A loop glutamate, ringed by binder side chains in the starting model, is the most distinctive residue of this site on a PilZ domain-containing protein from Gammaproteobacteria. The binder is a 116-residue nanobody (VHH). Every structure and every effect on binding described here comes from computation, not experiment.

Target sequence: MDDQRKEHRTHLIYYLRVYEPETHNLFGHVVDISANGLLITSDKPMEKNSQYILEIEDVSSLDDLSTVDVQVECRWCQGDGSDELFDAGFRLINPSSRMHDMLESYQ

Starting nanobody: QLQLVESGGGLVQAGGSLRLSCTASGSYYRMGWFRQGPGKEREFVAYISSNSGSTYYADSVKGRFTISRDNAKNTLYLQMNSLKSEDTAVYYCAASRIRSLAFNVWGKGTRVTVSS

A model of the two together, with the target as the first chain:
């Protein structure tokens, strides 16, 4: 029981919208979070070893439409075989105290 | 093969100003500045979009730094005012290739030292 609830809650916690800061267009979704990294899914391939500036939906605050800006480096990217969906692992670079607080709210 | 060349770095007193320049030899979707201080990771400073001219700044520099671009000269500028010792870093010009959000083109950097 406890193991099944842990796995279920982990998958249900992480699905945050990710936006391009300049245009606010949807870039993808965060599907997993760790202390130093993010797993993001997108319909666009992401470039290994490149840096990105992204906005991530912040649902941890009382403000309904808050976002947090992050600087990240793509560590790997893999398609699902269809060329329509890509997963990528990102390392956080100098995360802000607000980003740190947001990440803790999902633990 | 030099696509981005920075200039304008130097030694400056706290409270002073510097202007950095970056001359580009190609066309890019976004151009911006990053910096790496002693013992720190390279951190975002500011970028400007080639299409809209929209600008975006890190919180640590907002209100003190201004990014701009001269399209005729294909040159990016960073005006740095009210400089602090924590602004000491190597400043890198960076760019996104057309249709990419990734910052994947980099200059070699120019050093800025802010003394107290």
């Amino acid at each position: 029981m406890d193991d099944q609830r842990k796995e279920h809650r982990t998958h249900l916690i992480y699905y945050l919208r990710v936006y391009e800061p300049e245009t606010h267009n949807l870039f993808g979704h965060v599907v997993d979070i760790s202390a130093n990294g993010l797993l993001i899914t997108s319909d666009k391939p992401m470039e290994k070893n490149s840096q990105y500036i992204l906005e991530i939906e912040d649902v941890s605050s009382l403000d309904d439409l808050s976002t947090v800006d992050v600087q990240v480096e793509c560590r790997w990217c893999q398609g699902d075989g269809s060329d329509e969906l890509f997963d990528a692992g990102f390392r956080l670079i100098n995360p802000s105290s607000r980003m740190h607080d947001m990440l803790e709210s999902y633990q | 093969q030099l696509q981005l060349v920075e200039s304008g770095g130097g030694l400056v007193q706290a409270g002073g100003s510097l202007r950095l320049s970056c001359t580009a030899s190609g066309s890019y979707y976004r151009m911006g500045w990053f910096r790496q201080g002693p013992g720190k990771e390279r951190e975002f400073v500011a970028y400007i979009s080639s299409n809209s001219g929209s600008t975006y700044y890190a919180d640590s520099v907002k209100g003190r730094f201004t990014i701009s671009r001269d399209n005729a000269k294909n040159t990016l500028y960073l005006q740095m005012n009210s400089l602090k010792s924590e602004d000491t870093a190597v400043y890198y010009c960076a760019a996104s290739r057309i249709r990419s959000l990734a910052f994947n083109v980099w200059g070699k950097g120019t050093r800025v030292t802010v003394s107290s």

Numbering is sequential along each chain and follows no antibody scheme. The glutamate is target E22, and the rest of the site lies mostly on strands, with further loop residues such as E47. Each step makes one mutation in the parent, meaning the best design so far.

## Step 1: Y47->H

Variant Y47->H has far lower predicted affinity than the parent. Binder Y47 rests against target E22, and with histidine there the model finds no reliable placement for the nanobody. The smaller, more polar ring probably cannot supply the surface that tyrosine offers this loop. Tyrosine stays.

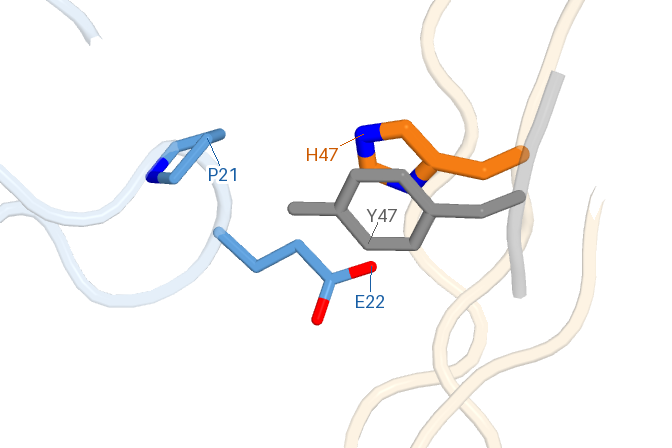
Y47->H beside target P21 and E22, with the old side chain in gray, the new one in orange and target residues in blue. Dashes in these pictures mark polar contacts in a single prediction; the description keeps to bonds found in a majority of the models.

## Step 2: A102->S

A102->S greatly weakens predicted binding. Binder A102 sits against target E47 and Y52, whereas the serine variant yields no trustworthy complex. Serine adds only a hydroxyl, which suggests a spot with little tolerance for extra bulk or polarity. The parent keeps alanine.

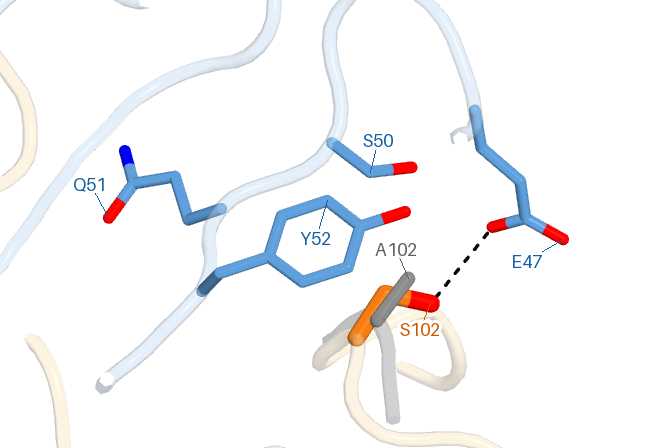
A102->S with target E47, S50, Q51 and Y52.

## Step 3: F103->N

The modelled grip of the F103->N variant loosens sharply. Binder F103 makes a backbone-to-backbone hydrogen bond with target Q51 and lies against I53. The variant's binding mode is uncertain. Asparagine has the same backbone groups, so the likely loss is the nonpolar ring, and the mutation is dropped.

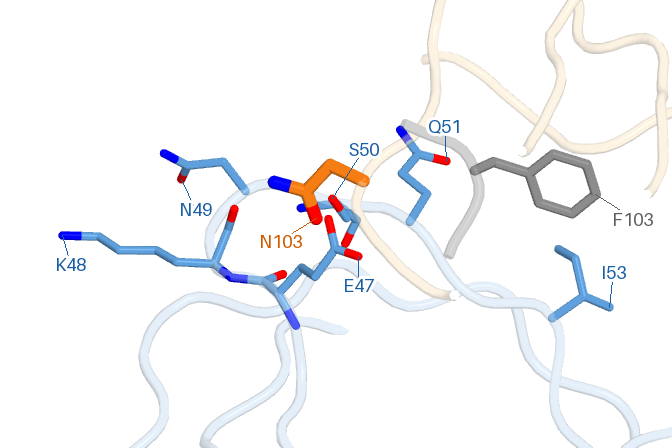
F103->N laid onto the parent's pose, with target residues including E47, Q51 and I53.

## Step 4: S100->F

Predicted affinity is far lower for S100->F than for the parent. Binder S100 hydrogen bonds to target E47, and no convincing complex emerges with phenylalanine. The ring cannot replace the hydroxyl as a partner for the carboxylate, and it may also be too large. Serine is retained.

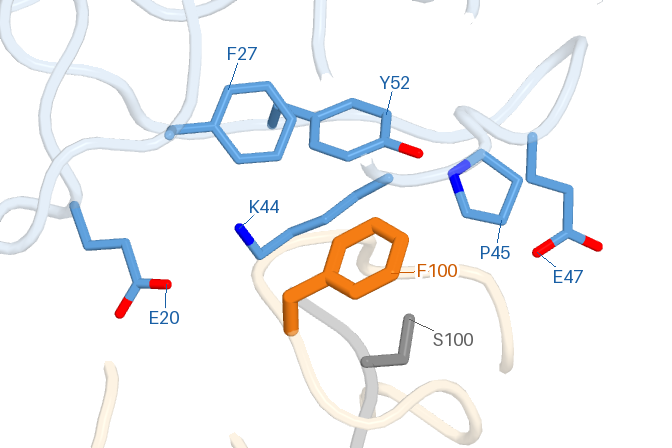
S100->F among target E20, F27, K44, P45, E47 and Y52.

## Step 5: S49->N

S49->N strengthens predicted binding, and the variant becomes the parent. Binder S49 touches target E22 and hydrogen bonds to it, while N49 only grazes target E20. The salt bridge from binder R30 to E22 also disappears. These changes are mostly losses, so the contacts do not explain the gain.

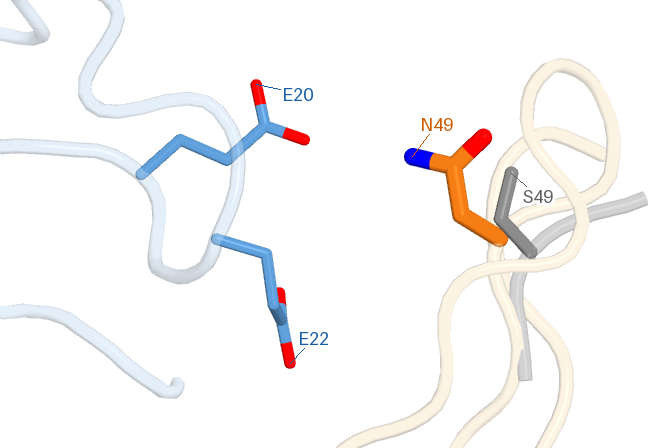
S49->N near target E20 and E22.

## Step 6: L101->K

With L101->K, the computed grip on the target becomes much looser. Binder L101 nestles against target E20, F27 and Y52, but the lysine variant cannot be placed with confidence. Although E20 could offer a complementary charge, an ammonium group probably suits the neighbouring aromatic rings poorly. Leucine stays.

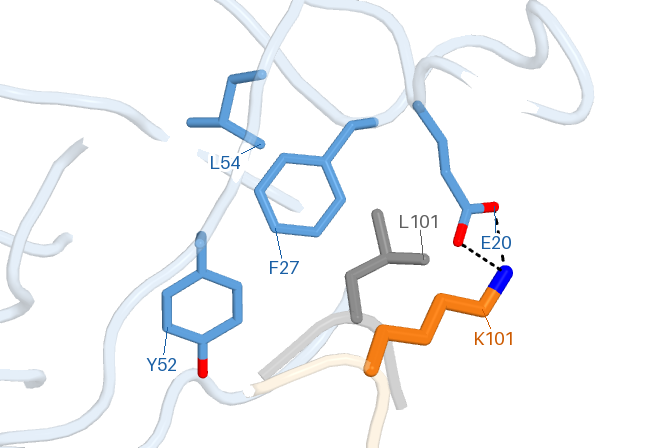
L101->K with target E20, F27, Y52 and L54.

## Step 7: L101->V

Variant L101->V has lower predicted affinity and is set aside. Valine still meets target E20, F27 and Y52, but binder Y29 loses its hydrogen bond and packing with E20, and binder R30 no longer leans on that residue. The shorter, beta-branched side chain may fill the patch differently enough to disturb these neighbours.

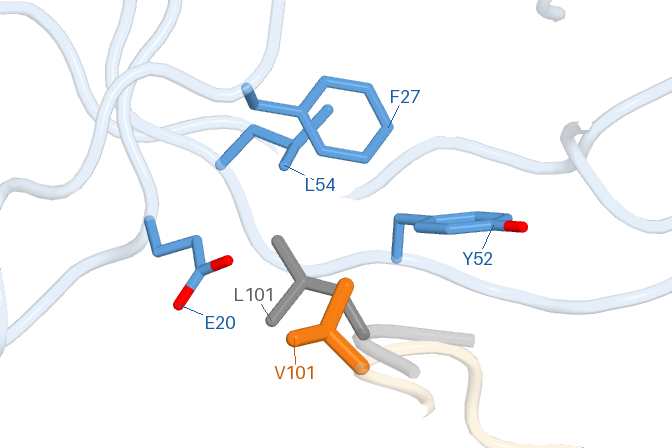
L101->V with target E20, F27, Y52 and L54.

## Step 8: F103->L

F103->L is predicted to weaken binding severely. In the current parent, binder F103 lies across target Q51 and I53 and keeps its backbone bond to Q51. Leucine leaves the complex without a dependable arrangement. Hydrophobicity alone therefore seems insufficient, and the ring's size or flat face probably matters. Phenylalanine is kept.

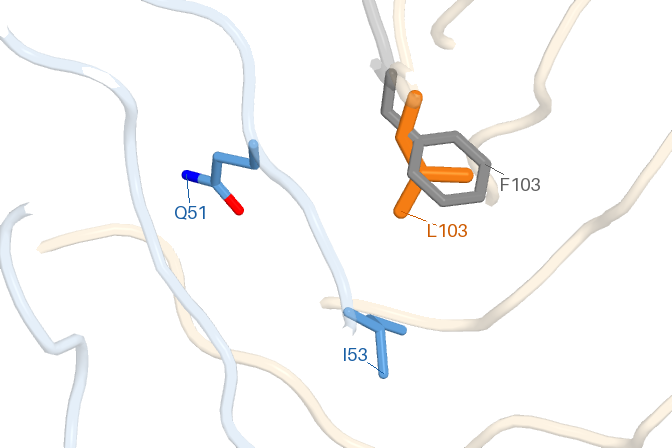
F103->L beside target Q51 and I53.

## Step 9: S52->T

The modelled grip of the S52->T variant tightens, and the mutation joins S49->N in the parent. Neither serine nor threonine at binder position 52 holds a lasting target contact in this background. Elsewhere, binder R30 regains its salt bridge with target E22 while giving up its packing against E20, and binder N49 gains a hydrogen bond to E22. The benefit looks indirect, perhaps because the branched threonine adjusts the shape of its loop.

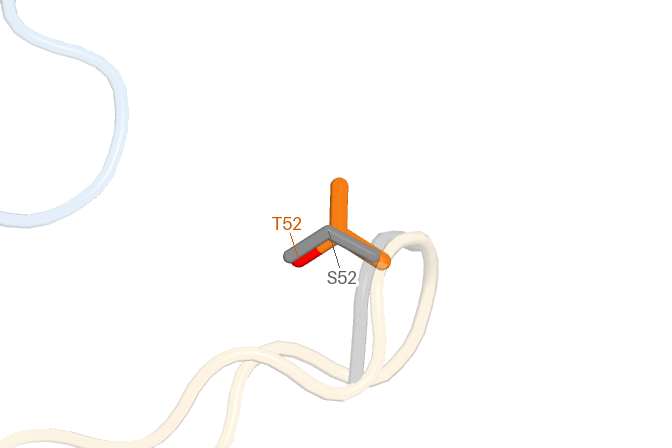
S52->T, with no target residue close enough to be drawn.

## Step 10: N104->S

Predicted affinity is higher for N104->S, which is carried forward. Both side chains hydrogen bond to target E47, but with serine present, binder R97 also forms a salt bridge to E47. Binder E41 gains contact with target N94, and binder Y56 loses its packing against target D69. A plausible reading is that the shorter side chain keeps the hydrogen bond while making room for arginine.

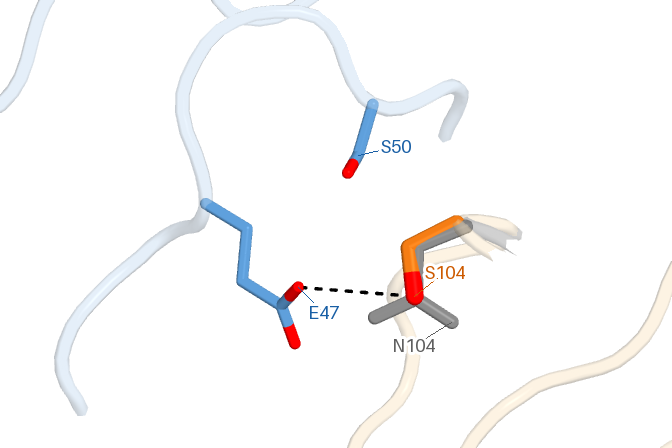
N104->S beside target E47 and S50.

## Step 11: L101->H

L101->H weakens predicted binding, so leucine remains. Histidine keeps the contacts with target E20, F27 and Y52, adds a hydrogen bond to E20 and reaches K44. However, binder Y29 loses its hold on E20, as it does with valine, and binder E41 leaves target N94. The new hydrogen bond apparently does not repay what is displaced.

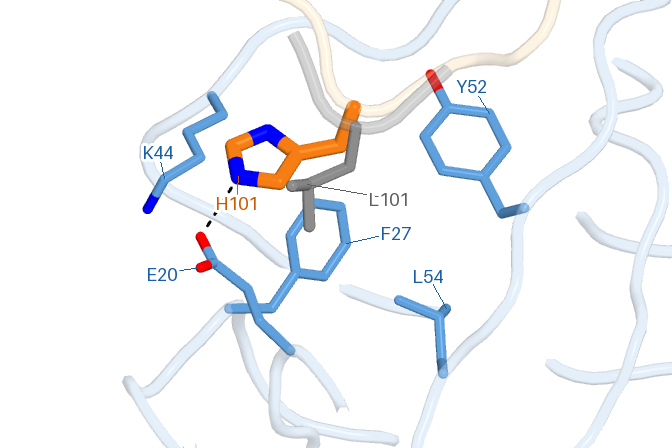
L101->H among target E20, F27, K44, Y52 and L54.

## Step 12: F103->S

The computed grip loosens greatly with F103->S, and the parent stands. Where binder F103 covers target Q51 and I53, serine gives no credible bound structure. As with asparagine and leucine, removing the ring may take away the support that holds the backbone in register with Q51.

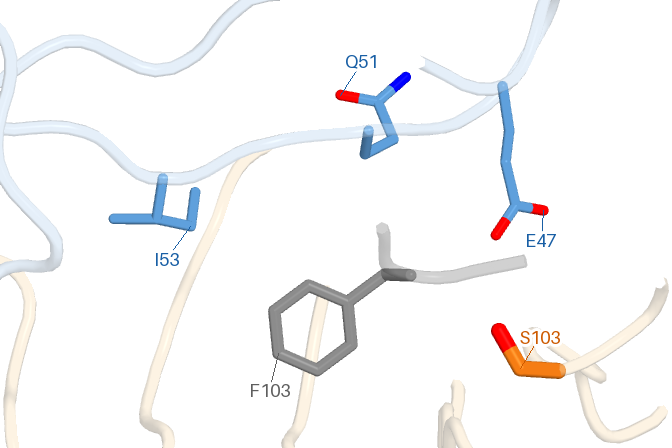
F103->S laid onto the parent's pose, with target E47, Q51 and I53.

## Step 13: S100->R

Variant S100->R has lower predicted affinity and is not kept. The hydrogen bond from binder S100 to target E47 gives way to a glancing contact, despite arginine's opposite charge. Together with the phenylalanine result, this suggests that the position needs a short side chain with a well-placed donor.

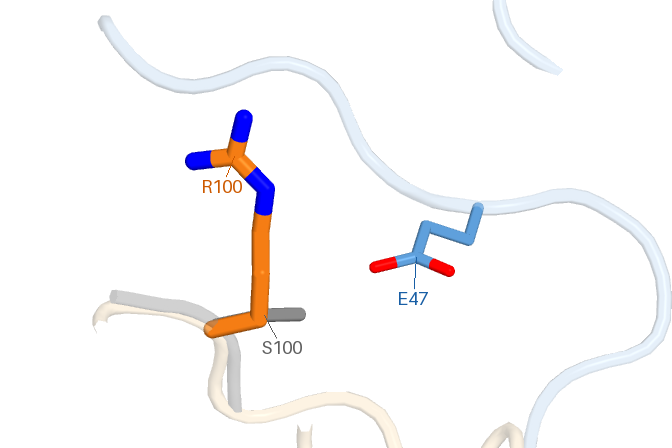
S100->R beside target E47.

## Step 14: R97->G

R97->G weakens binding in the model, and arginine stays. The salt bridge from binder R97 to target E47 is gone, and glycine makes no persistent contact. Binder Y56 recovers its packing against target D69, while binder E41 loses target N94. The missing charge pair is the likeliest cause, though glycine's flexibility could contribute.

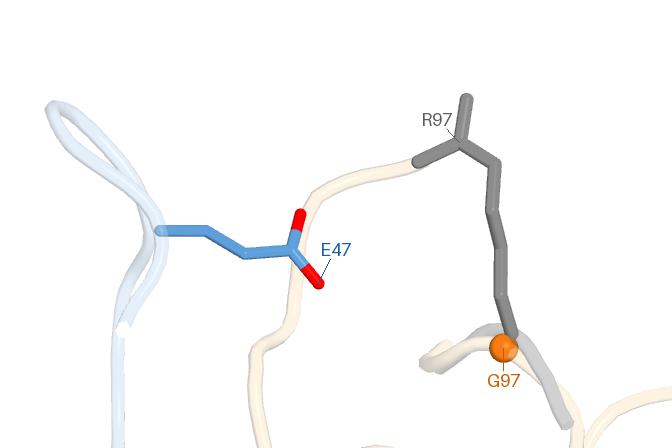
R97->G beside target E47.

## Step 15: R97->V

The predicted grip of the R97->V variant loosens, leaving the parent unchanged. Valine also forfeits the salt bridge to target E47 and finds no stable partner, this time with no contact changes elsewhere. Since valine lacks glycine's flexibility, the shared loss points to the salt bridge itself.

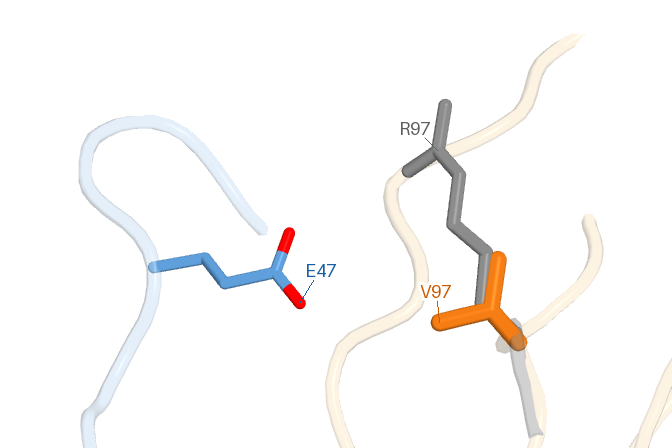
R97->V beside target E47.

## Step 16: T55->A

Predicted affinity for T55->A is similar to the parent's. Neither residue at binder position 55 engages the target consistently, although the adjacent binder Y56 does. The threonine side chain appears to add little to the interface, and with no clear gain from replacing it, it stays.

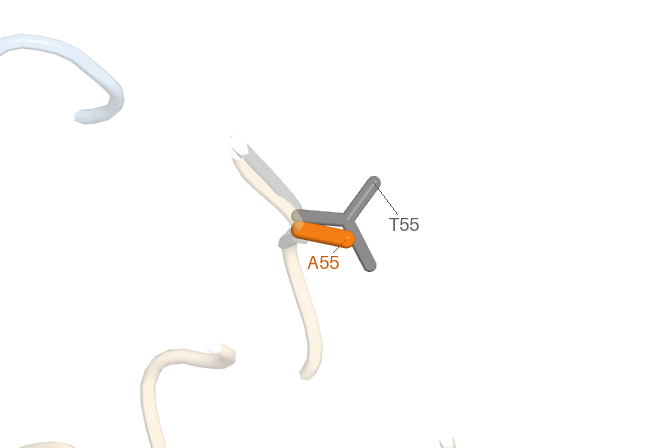
T55->A, with no target residue near enough to be shown.

## Step 17: A102->E

A102->E drastically weakens predicted binding and is discarded. Binder A102 fits against target E47 and Y52, while the glutamate variant has no well-defined docking. Repulsion from E47 is plausible, but neutral serine also fares very badly here, so limited room or intolerance of polar groups better covers both results.

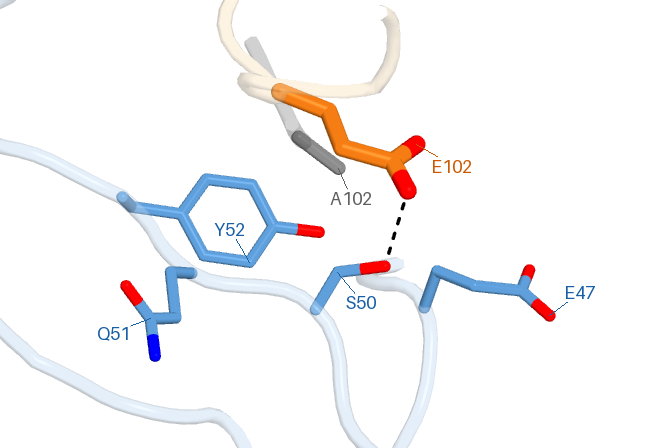
A102->E with target E47, S50, Q51 and Y52.

## The highest-ranked design

The best variant in the series is the one from step 10, carrying S49->N, S52->T and N104->S. Its predicted binding is far better than the starting design's, and its interface is modelled with confidence.

Final nanobody: QLQLVESGGGLVQAGGSLRLSCTASGSYYRMGWFRQGPGKEREFVAYINSNTGSTYYADSVKGRFTISRDNAKNTLYLQMNSLKSEDTAVYYCAASRIRSLAFSVWGKGTRVTVSS

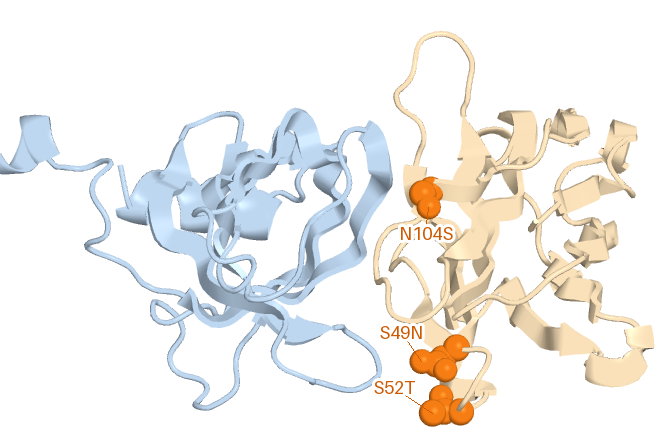
The whole final complex, with the target in pale blue, the binder in pale orange and the side chains that differ from the start as orange spheres.

## What this target wants from a binder

The predictions favor a closely fitted nonpolar segment at binder positions 101 to 103. Leucine at 101 meets target E20, F27 and Y52, and alanine at 102 fits against E47 and Y52. Phenylalanine at 103 covers Q51 and I53 while its backbone pairs with Q51. Every replacement tried in this segment lowers predicted affinity.

Around target E47, the models favor short hydrogen-bond donors, serines at binder positions 100 and 104, with arginine at 97 supplying the charge. Target E22 takes hydrogen bonds and packing from binder Y47 and N49, apparently helped indirectly by threonine at 52. The final model also places binder Y29 on target E20, binder F34, F44 and Y56 around target I53, and binder E41 in a salt bridge with target R91, though no mutation tests these positions.

The predictions argue against replacing the ring at binder position 103, adding bulk or polarity at 102, putting large side chains at 100, or shortening or charging the side chain at 101. They also disfavor histidine at 47 and the loss of arginine at 97. Although the site is rich in acidic residues, added positive charge at 100 or 101 weakens predicted binding, so a basic side chain is favored only where its geometry suits a salt bridge.